Researcher: The target is a DNA-binding protein from Verrucomicrobiota, possibly just one domain of it: MPLAVAQEHEHGKEDLSASAEKSVSGEVVDMMCYVDHNAMGEKHGQSCGAKCIRSGGPVGIVSDGKAYLVVGEHKPINDQLADYCGKTITVKGKMAERGGMAMIENAEIVKK

The starting minibinder is: SSFGSSMSLAELRRYFMYLTQRLAEVLWRAKKAADDDPEEHERLLREAEELMREIEEVIRAIQAANA

The two are predicted to dock like this:
Amino acid sequence: MPLAVAQEHEHGKEDLSASAEKSVSGEVVDMMCYVDHNAMGEKHGQSCGAKCIRSGGPVGIVSDGKAYLVVGEHKPINDQLADYCGKTITVKGKMAERGGMAMIENAEIVKK
Amino acid sequence: SSFGSSMSLAELRRYFMYLTQRLAEVLWRAKKAADDDPEEHERLLREAEELMREIEEVIRAIQAANA
Repeated sequence: MPLAVAQEHEHGKEDLSASAEKSVSGEVVDMMCYVDHNAMGEKHGQSCGAKCIRSGGPVGIVSDGKAYLVVGEHKPINDQLADYCGKTITVKGKMAERGGMAMIENAEIVKK
Repeated sequence: SSFGSSMSLAELRRYFMYLTQRLAEVLWRAKKAADDDPEEHERLLREAEELMREIEEVIRAIQAANA
């Protein structure tokens, strides 16, 4: 009987558990300032942006107008990324996306 | 979530900070549960997805308040 059988737990669904390690090249931003007033660029990033990131604020990578929220298990990546706020780097990590909101988990800086 | 007309910009910014911290904790807990408690793992992943939707909503509200 071709009625919908529960054998298809993978059938037709996007598998959110599938994590692909990918690289993204983009500008490091303080996500709060970026969201609030599109703050970008080295002058702003190396002053206000870096301070916010070091204080534990949300950090992102903006690539081709798309913002990826960097989500770390623990804070050490924030301290590293703060040095590059307003600058373009390459980061690798596990990517996820929901409703147009993208994130990077387990981020590592690959190229400065 | 009802953000727009009832929250000030300052409240929206604080809520954004809270949500991003909450998401990081939920994902950390989900990773810890992955081997030992598959039901809790799935529950935490669903919570993370809901947090991501709320983060997107609060971002849009902040941008609208600043428009």

Modeller: Every structure here, and every gain, loss or lack of change, is a computed estimate rather than a measurement.

Researcher: What does Q63W do to the binder?

Modeller: It is predicted to weaken binding. Q63, on helix 3, rests against the target's V35, while tryptophan hydrogen-bonds to that residue's backbone. The new bond may not pay for accommodating a bulky ring.

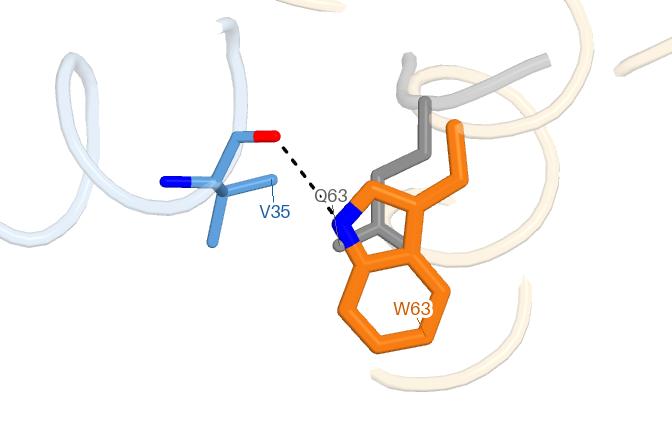
Q63W beside the target's V35, with the old side chain gray, the new one orange and target residues blue. Only one of the repeated predictions is pictured each time, with dashes for its possible hydrogen bonds; the text goes by what most predictions agree on, which may be fewer bonds.

Researcher: And L9E, on helix 2?

Modeller: That is predicted to bind worse. L9 only grazes the target's D36, and glutamate finds no lasting partner. A negative charge near that aspartate may be unfavorable, despite added packing elsewhere. The starting sequence remains the working design.

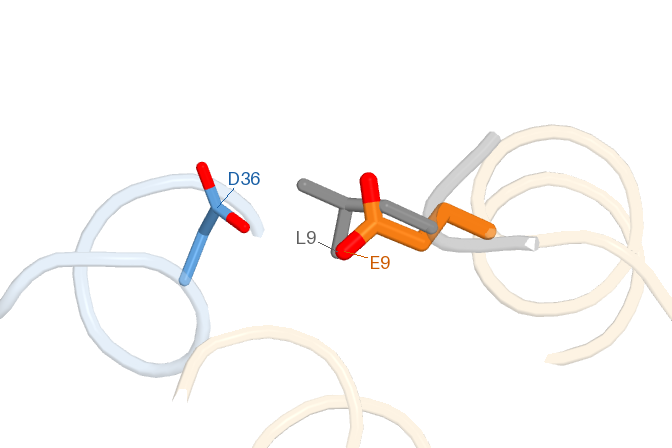
L9E near the target's D36.

Researcher: What about M17D/K31E/I62L?

Modeller: Predicted binding is far weaker, and no reliable complex emerges. Originally, M17 lies against the target's M32, G57 and P58, K31 brushes its N106, and I62 meets its V35 and D36. Putting aspartate on a nonpolar patch is a plausible cause, though the mutations can't be separated.

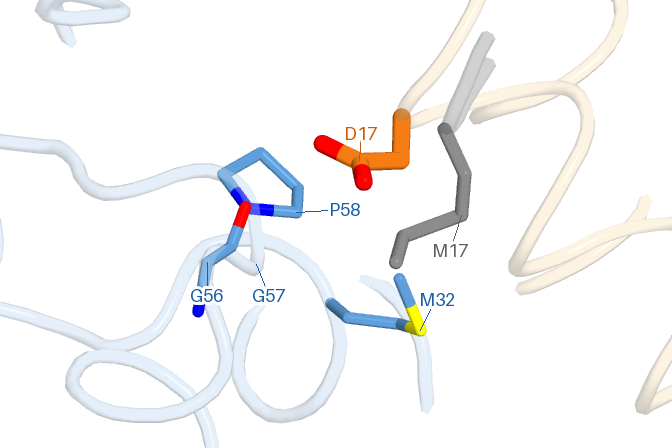
M17D with the target's M32, G56, G57 and P58.

Researcher: How does K32D/Q63R fare?

Modeller: The pair is predicted to strengthen binding and becomes the working design. Binder position 32 has no stable contact either way. R63 trades glutamine's packing on the target's V35 for a hydrogen bond to its N38, which suits a long, flexible donor. The binder's W28 also reaches the target's V71. Neither mutation can claim the gain alone.

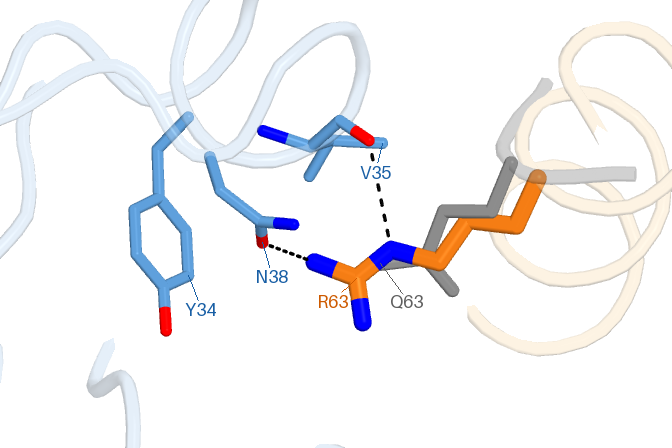
Q63R with the target's Y34, V35 and N38.

Researcher: Next comes F16I/A24P/E49P.

Modeller: It is predicted to bind much worse, with no trustworthy placement on the target. Beforehand, F16 covers the target's M31, M32, V35 and P58, A24 skims its V71, and E49 forms a salt bridge with its R98. Isoleucine lacks the broad ring, and prolines probably disrupt both binding helices.

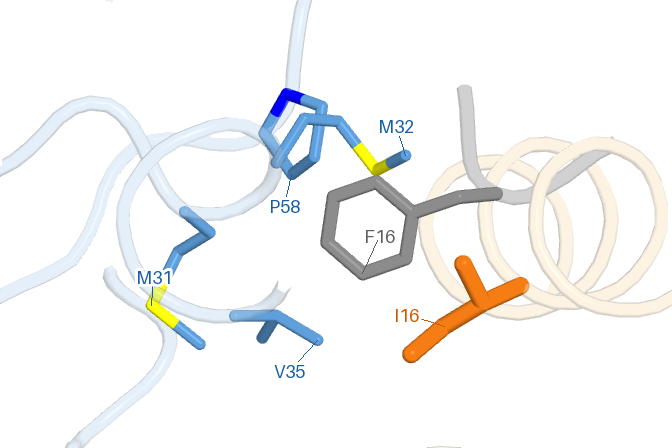
F16I with the target's M31, M32, V35 and P58.

Researcher: And E56S alone?

Modeller: This mutation is predicted to strengthen binding, so it joins the working design. On helix 3, glutamate hardly reaches the target's G99 and M101, whereas serine hydrogen-bonds to the G99 backbone. A short hydroxyl side chain seems suited to this loop, since it can donate to exposed backbone at close range.

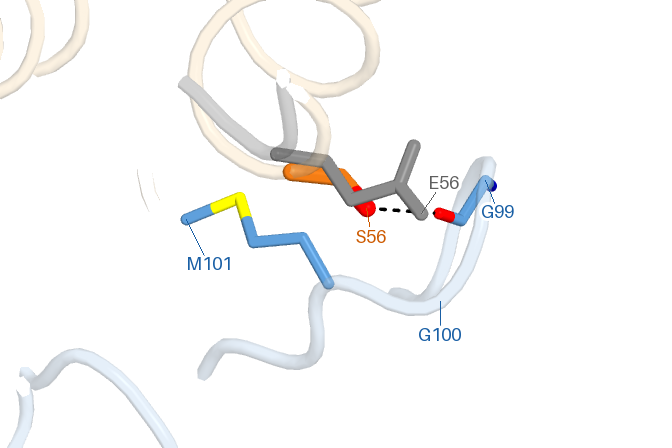
E56S with the target's G99, G100 and M101.

Researcher: What happens with F16I/E49P/I59V?

Modeller: Predicted binding weakens sharply, again without a dependable complex. The step removes F16's ring from its nonpolar patch, takes away E49's bridge to the target's R98, and shortens I59, which leans on its V35. Sparing the binder's A24 is evidently not enough, but F16I and E49P remain entangled.

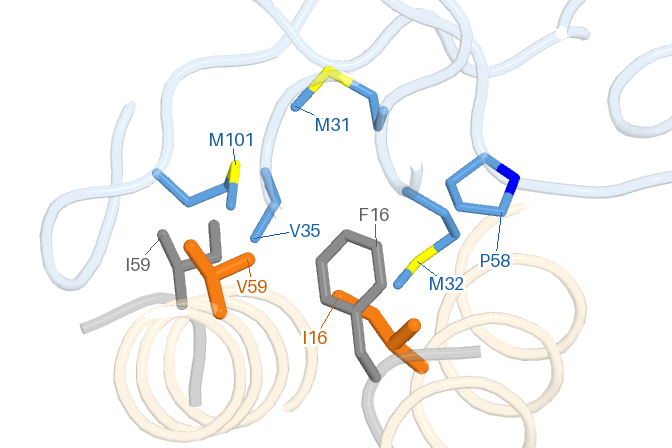
F16I and I59V with the target's M31, M32, V35, P58 and M101.

Researcher: How about Q21H/E49D/M52G?

Modeller: These are predicted to bind better, and all enter the working design. H21 hydrogen-bonds to the target's G56 backbone, where glutamine had no regular partner. D49 preserves the bridge to its R98. G52 gives up methionine's packing on the target's E97, R98, M101 and M103. Shedding that bulk may let the helices settle differently: the binder's A24 and L27 now pack on the target's V71, and K31 switches its salt bridge from the target's E105 to E73. The credit can't be divided.

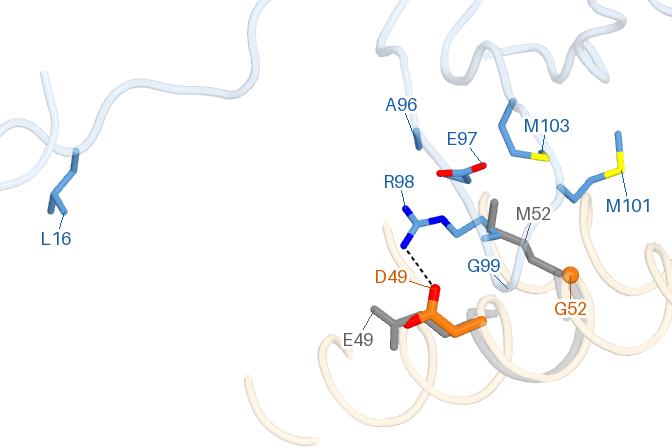
M52G and E49D with the target's E97, R98, G99, M101 and M103.

Researcher: What does D35H do?

Modeller: It leaves predicted binding about the same and isn't kept. This binder loop position makes no sustained target contact as either residue.

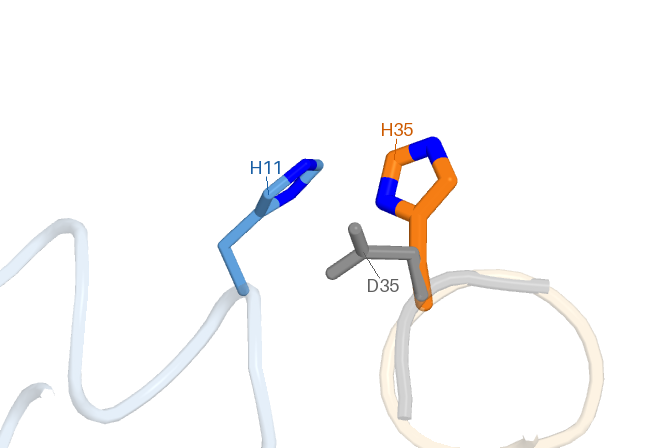
D35H with the target's H11.

Researcher: And K31L/R53D/N66K?

Modeller: Predicted binding hardly moves, so the working design stands. L31 loses the bridge to the target's E73 but packs on its H74 and N106. D53 adds a hydrogen bond to the target's G100 backbone, and K66 replaces hydrogen bonds to its D36 with a salt bridge. Meanwhile the binder's D49 loses its bridge and S56 its bond to the target's G99. Gains and losses may cancel.

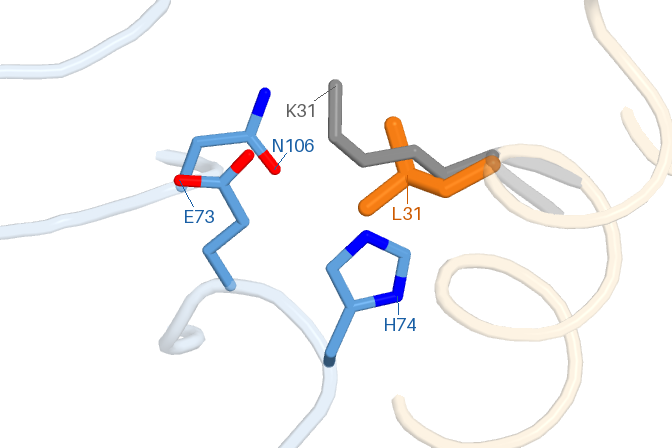
K31L with the target's E73, H74 and N106, the old binder laid onto the new pose.

Researcher: What comes of L23E/A24R/L45A?

Modeller: No clear change in binding is predicted, and they aren't adopted. E23 lies against the target's M103 as leucine did. R24 retains contact with its V71 and reaches the backbone of its G56 and G57, but the binder's H21 loses its own bond there, so this looks like an exchange. Binder position 45 merely brushes the target's R98 in either form.

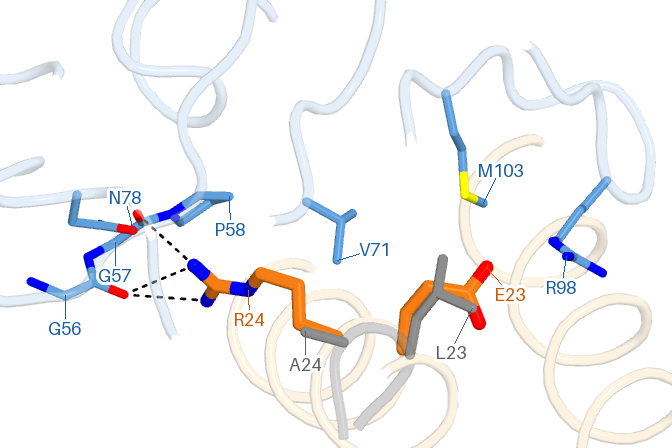
A24R and L23E with the target's G56, G57, V71 and M103.

Researcher: And G52N?

Modeller: Asparagine is predicted to weaken binding. Where glycine made only glancing contact, it packs on the target's R98, G100 and M101 and bonds to the M101 backbone. Yet the binder's A24 and L27 leave the target's V71, and S56 loses its bond to G99. A side chain here may shift the binder at the expense of other contacts.

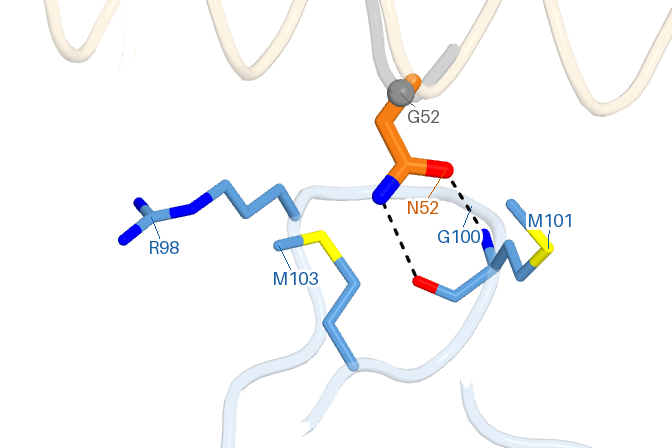
G52N with the target's R98, G100, M101 and M103.

Researcher: What about D32N/G52P?

Modeller: That pair is predicted to bind far worse. N32 loses a faint contact with the target's H74. P52 packs on its R98, M101 and M103, while the binder's A24 comes off the target's V71. Proline cannot donate the backbone hydrogen bond that helix 3 needs, making it the likelier cause.

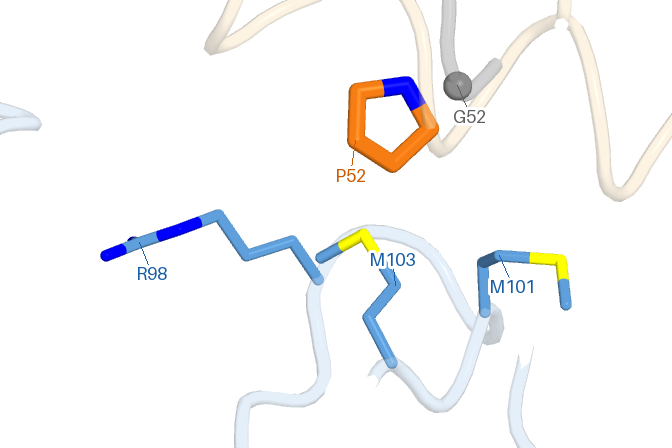
G52P with the target's R98, M101 and M103.

Researcher: Next is L27A/S56D/I62L.

Modeller: Together they are predicted to weaken binding. A27 is too short to maintain leucine's packing on the target's V71 and E105. D56 loses serine's bonds to the backbone of the target's G99 and M101, consistent with a carboxylate being unable to donate. L62 moves from the target's V35 to its M32. Any of these could contribute.

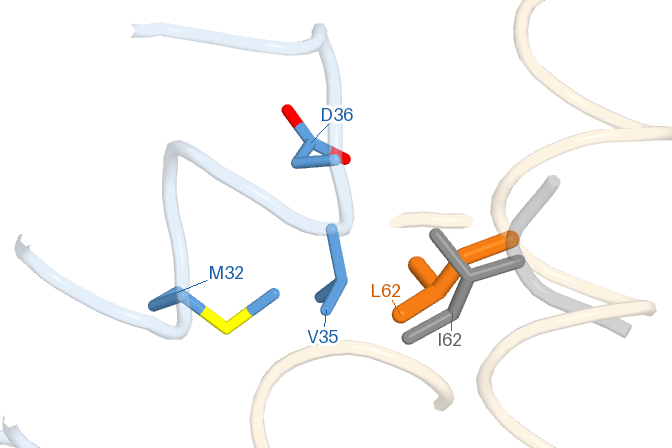
I62L with the target's M32, V35 and D36.

Researcher: How does I59Y/I62N compare?

Modeller: It is predicted to bind much worse. Y59 keeps isoleucine's contacts with the target's V35 and M101 and adds its M31 and A67. N62 still meets the target's V35, but with a polar amide. Further along, the binder's R63 and N66 lose hydrogen bonds to the target's V35 and D36. The ring may displace the end of helix 3, or asparagine may suit the nonpolar surface poorly.

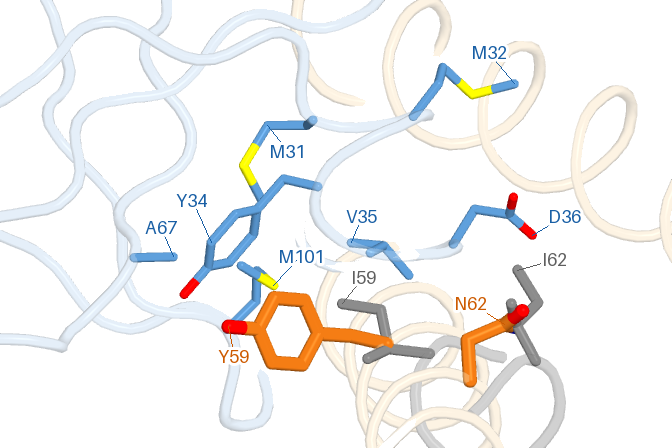
I59Y and I62N with the target's M31, V35, D36, A67 and M101.

Researcher: And M17V/L23F/L45W?

Modeller: Weaker binding is predicted. V17 holds the target's P58 but no longer reaches its M32. F23 spreads from the target's M103 onto V71 and R98, and W45 packs on that arginine, which leucine only grazed. The binder's A24 loses its packing and K31 its salt bridge. The added rings apparently don't offset these losses.

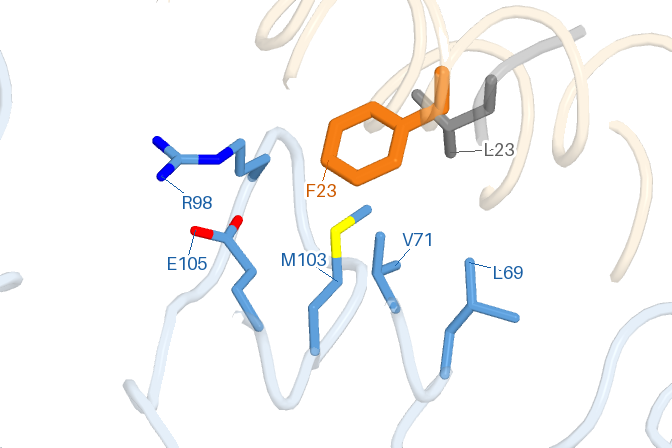
L23F with the target's V71, R98 and M103.

Researcher: What does L45V/A48S/R53I give?

Modeller: Predicted binding is essentially unchanged, and the working design stays. Binder positions 45 and 48 only skim the target's R98 before and after, and I53 rests on its G99 as arginine did. The binder's D49 loses its bridge and S56 its bond to that glycine, so neither contact seems indispensable.

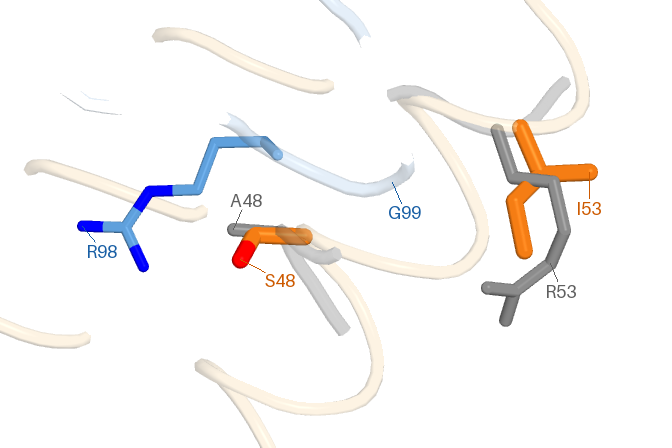
R53I and A48S with the target's R98 and G99.

Researcher: What about M17N/W28T/R63L?

Modeller: This step is predicted to weaken binding greatly. W28 spans the target's V71, H74, K75 and P76 and bonds to its G72 backbone, whereas threonine scarcely reaches H74. N17 retains only light contact with the target's M32 and P58. L63 packs on its V35 but cannot hydrogen-bond there or to N38. Separate parts of the interface suffer together, so no single cause stands out.

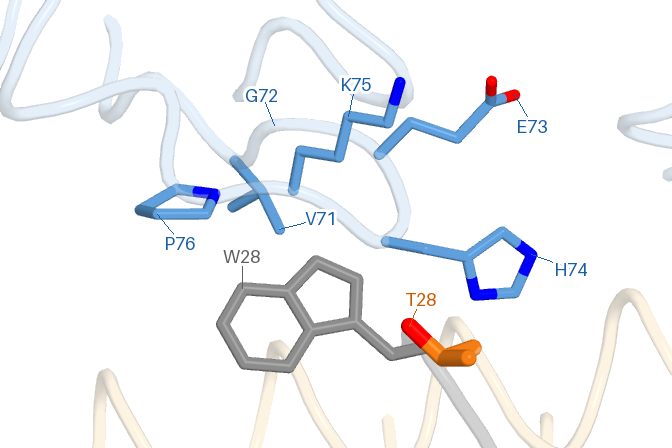
W28T with the target's V71, G72, H74, K75 and P76.

Researcher: And H21N?

Modeller: It is predicted to bind about equally well and isn't retained. Histidine's bond to the target's G56 backbone gives way to a slight touch. That bond therefore seems to add little, which suggests the earlier Q21H/E49D/M52G gain owes more to the other mutations.

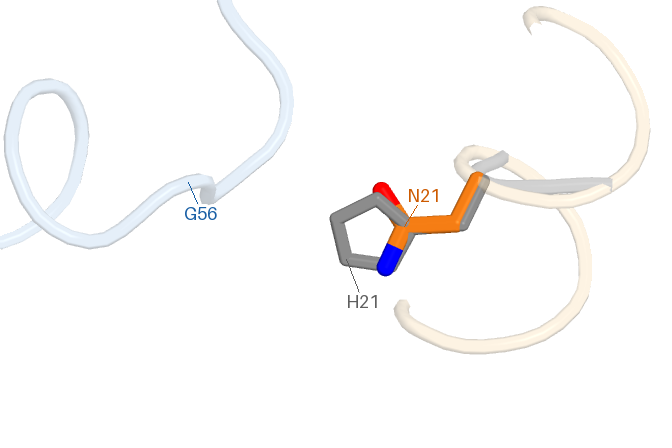
H21N beside the target's G56.

Researcher: Which design is best overall?

Modeller: The working design, carrying Q21H/K32D/E49D/M52G/E56S/Q63R. It is predicted to bind far better than the start, with a confidently modelled interface: SSFGSSMSLAELRRYFMYLTHRLAEVLWRAKDAADDDPEEHERLLREADELGREISEVIRAIRAANA

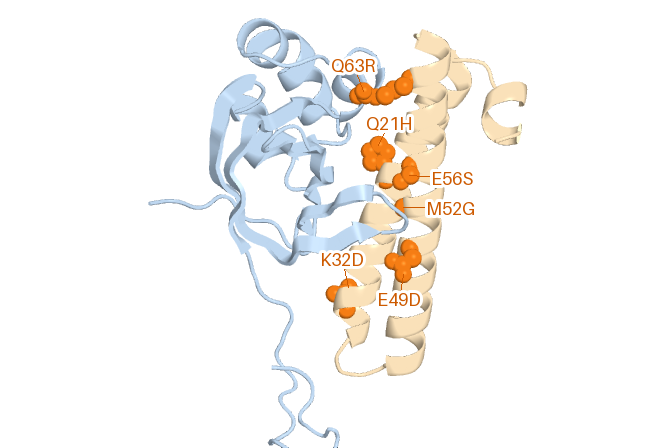
The whole final complex, target pale blue and binder pale orange, with side chains that differ from the start as orange spheres.

Researcher: What does this target want from a binder?

Modeller: The predictions favor nonpolar coverage from both binding helices. On helix 2, F16 and M17 cover the patch around the target's M32 and P58, while L27 and the broad ring of W28 engage V71 and its neighbors. On helix 3, I55, I59 and I62 provide medium-sized aliphatic packing along the target's M101 and V35. Evidence for these positions comes from contacts and combined mutations, so their individual importance is uncertain.

Beside the target's G99 loop, the predictions favor small binder residues: glycine at 52 and serine at 56, the preferences best supported by single mutations. Near the target's N38 and D36, they favor polar partners such as the binder's R63 and N66. Binder positions 21, 35, 45, 48 and 53 appear more tolerant.

They argue against helical prolines, glutamate at binder position 9, bulky rings at 59 or 63, and shorter or polar replacements for the main nonpolar contacts. An extra contact seems of little use when it comes at the cost of established packing elsewhere.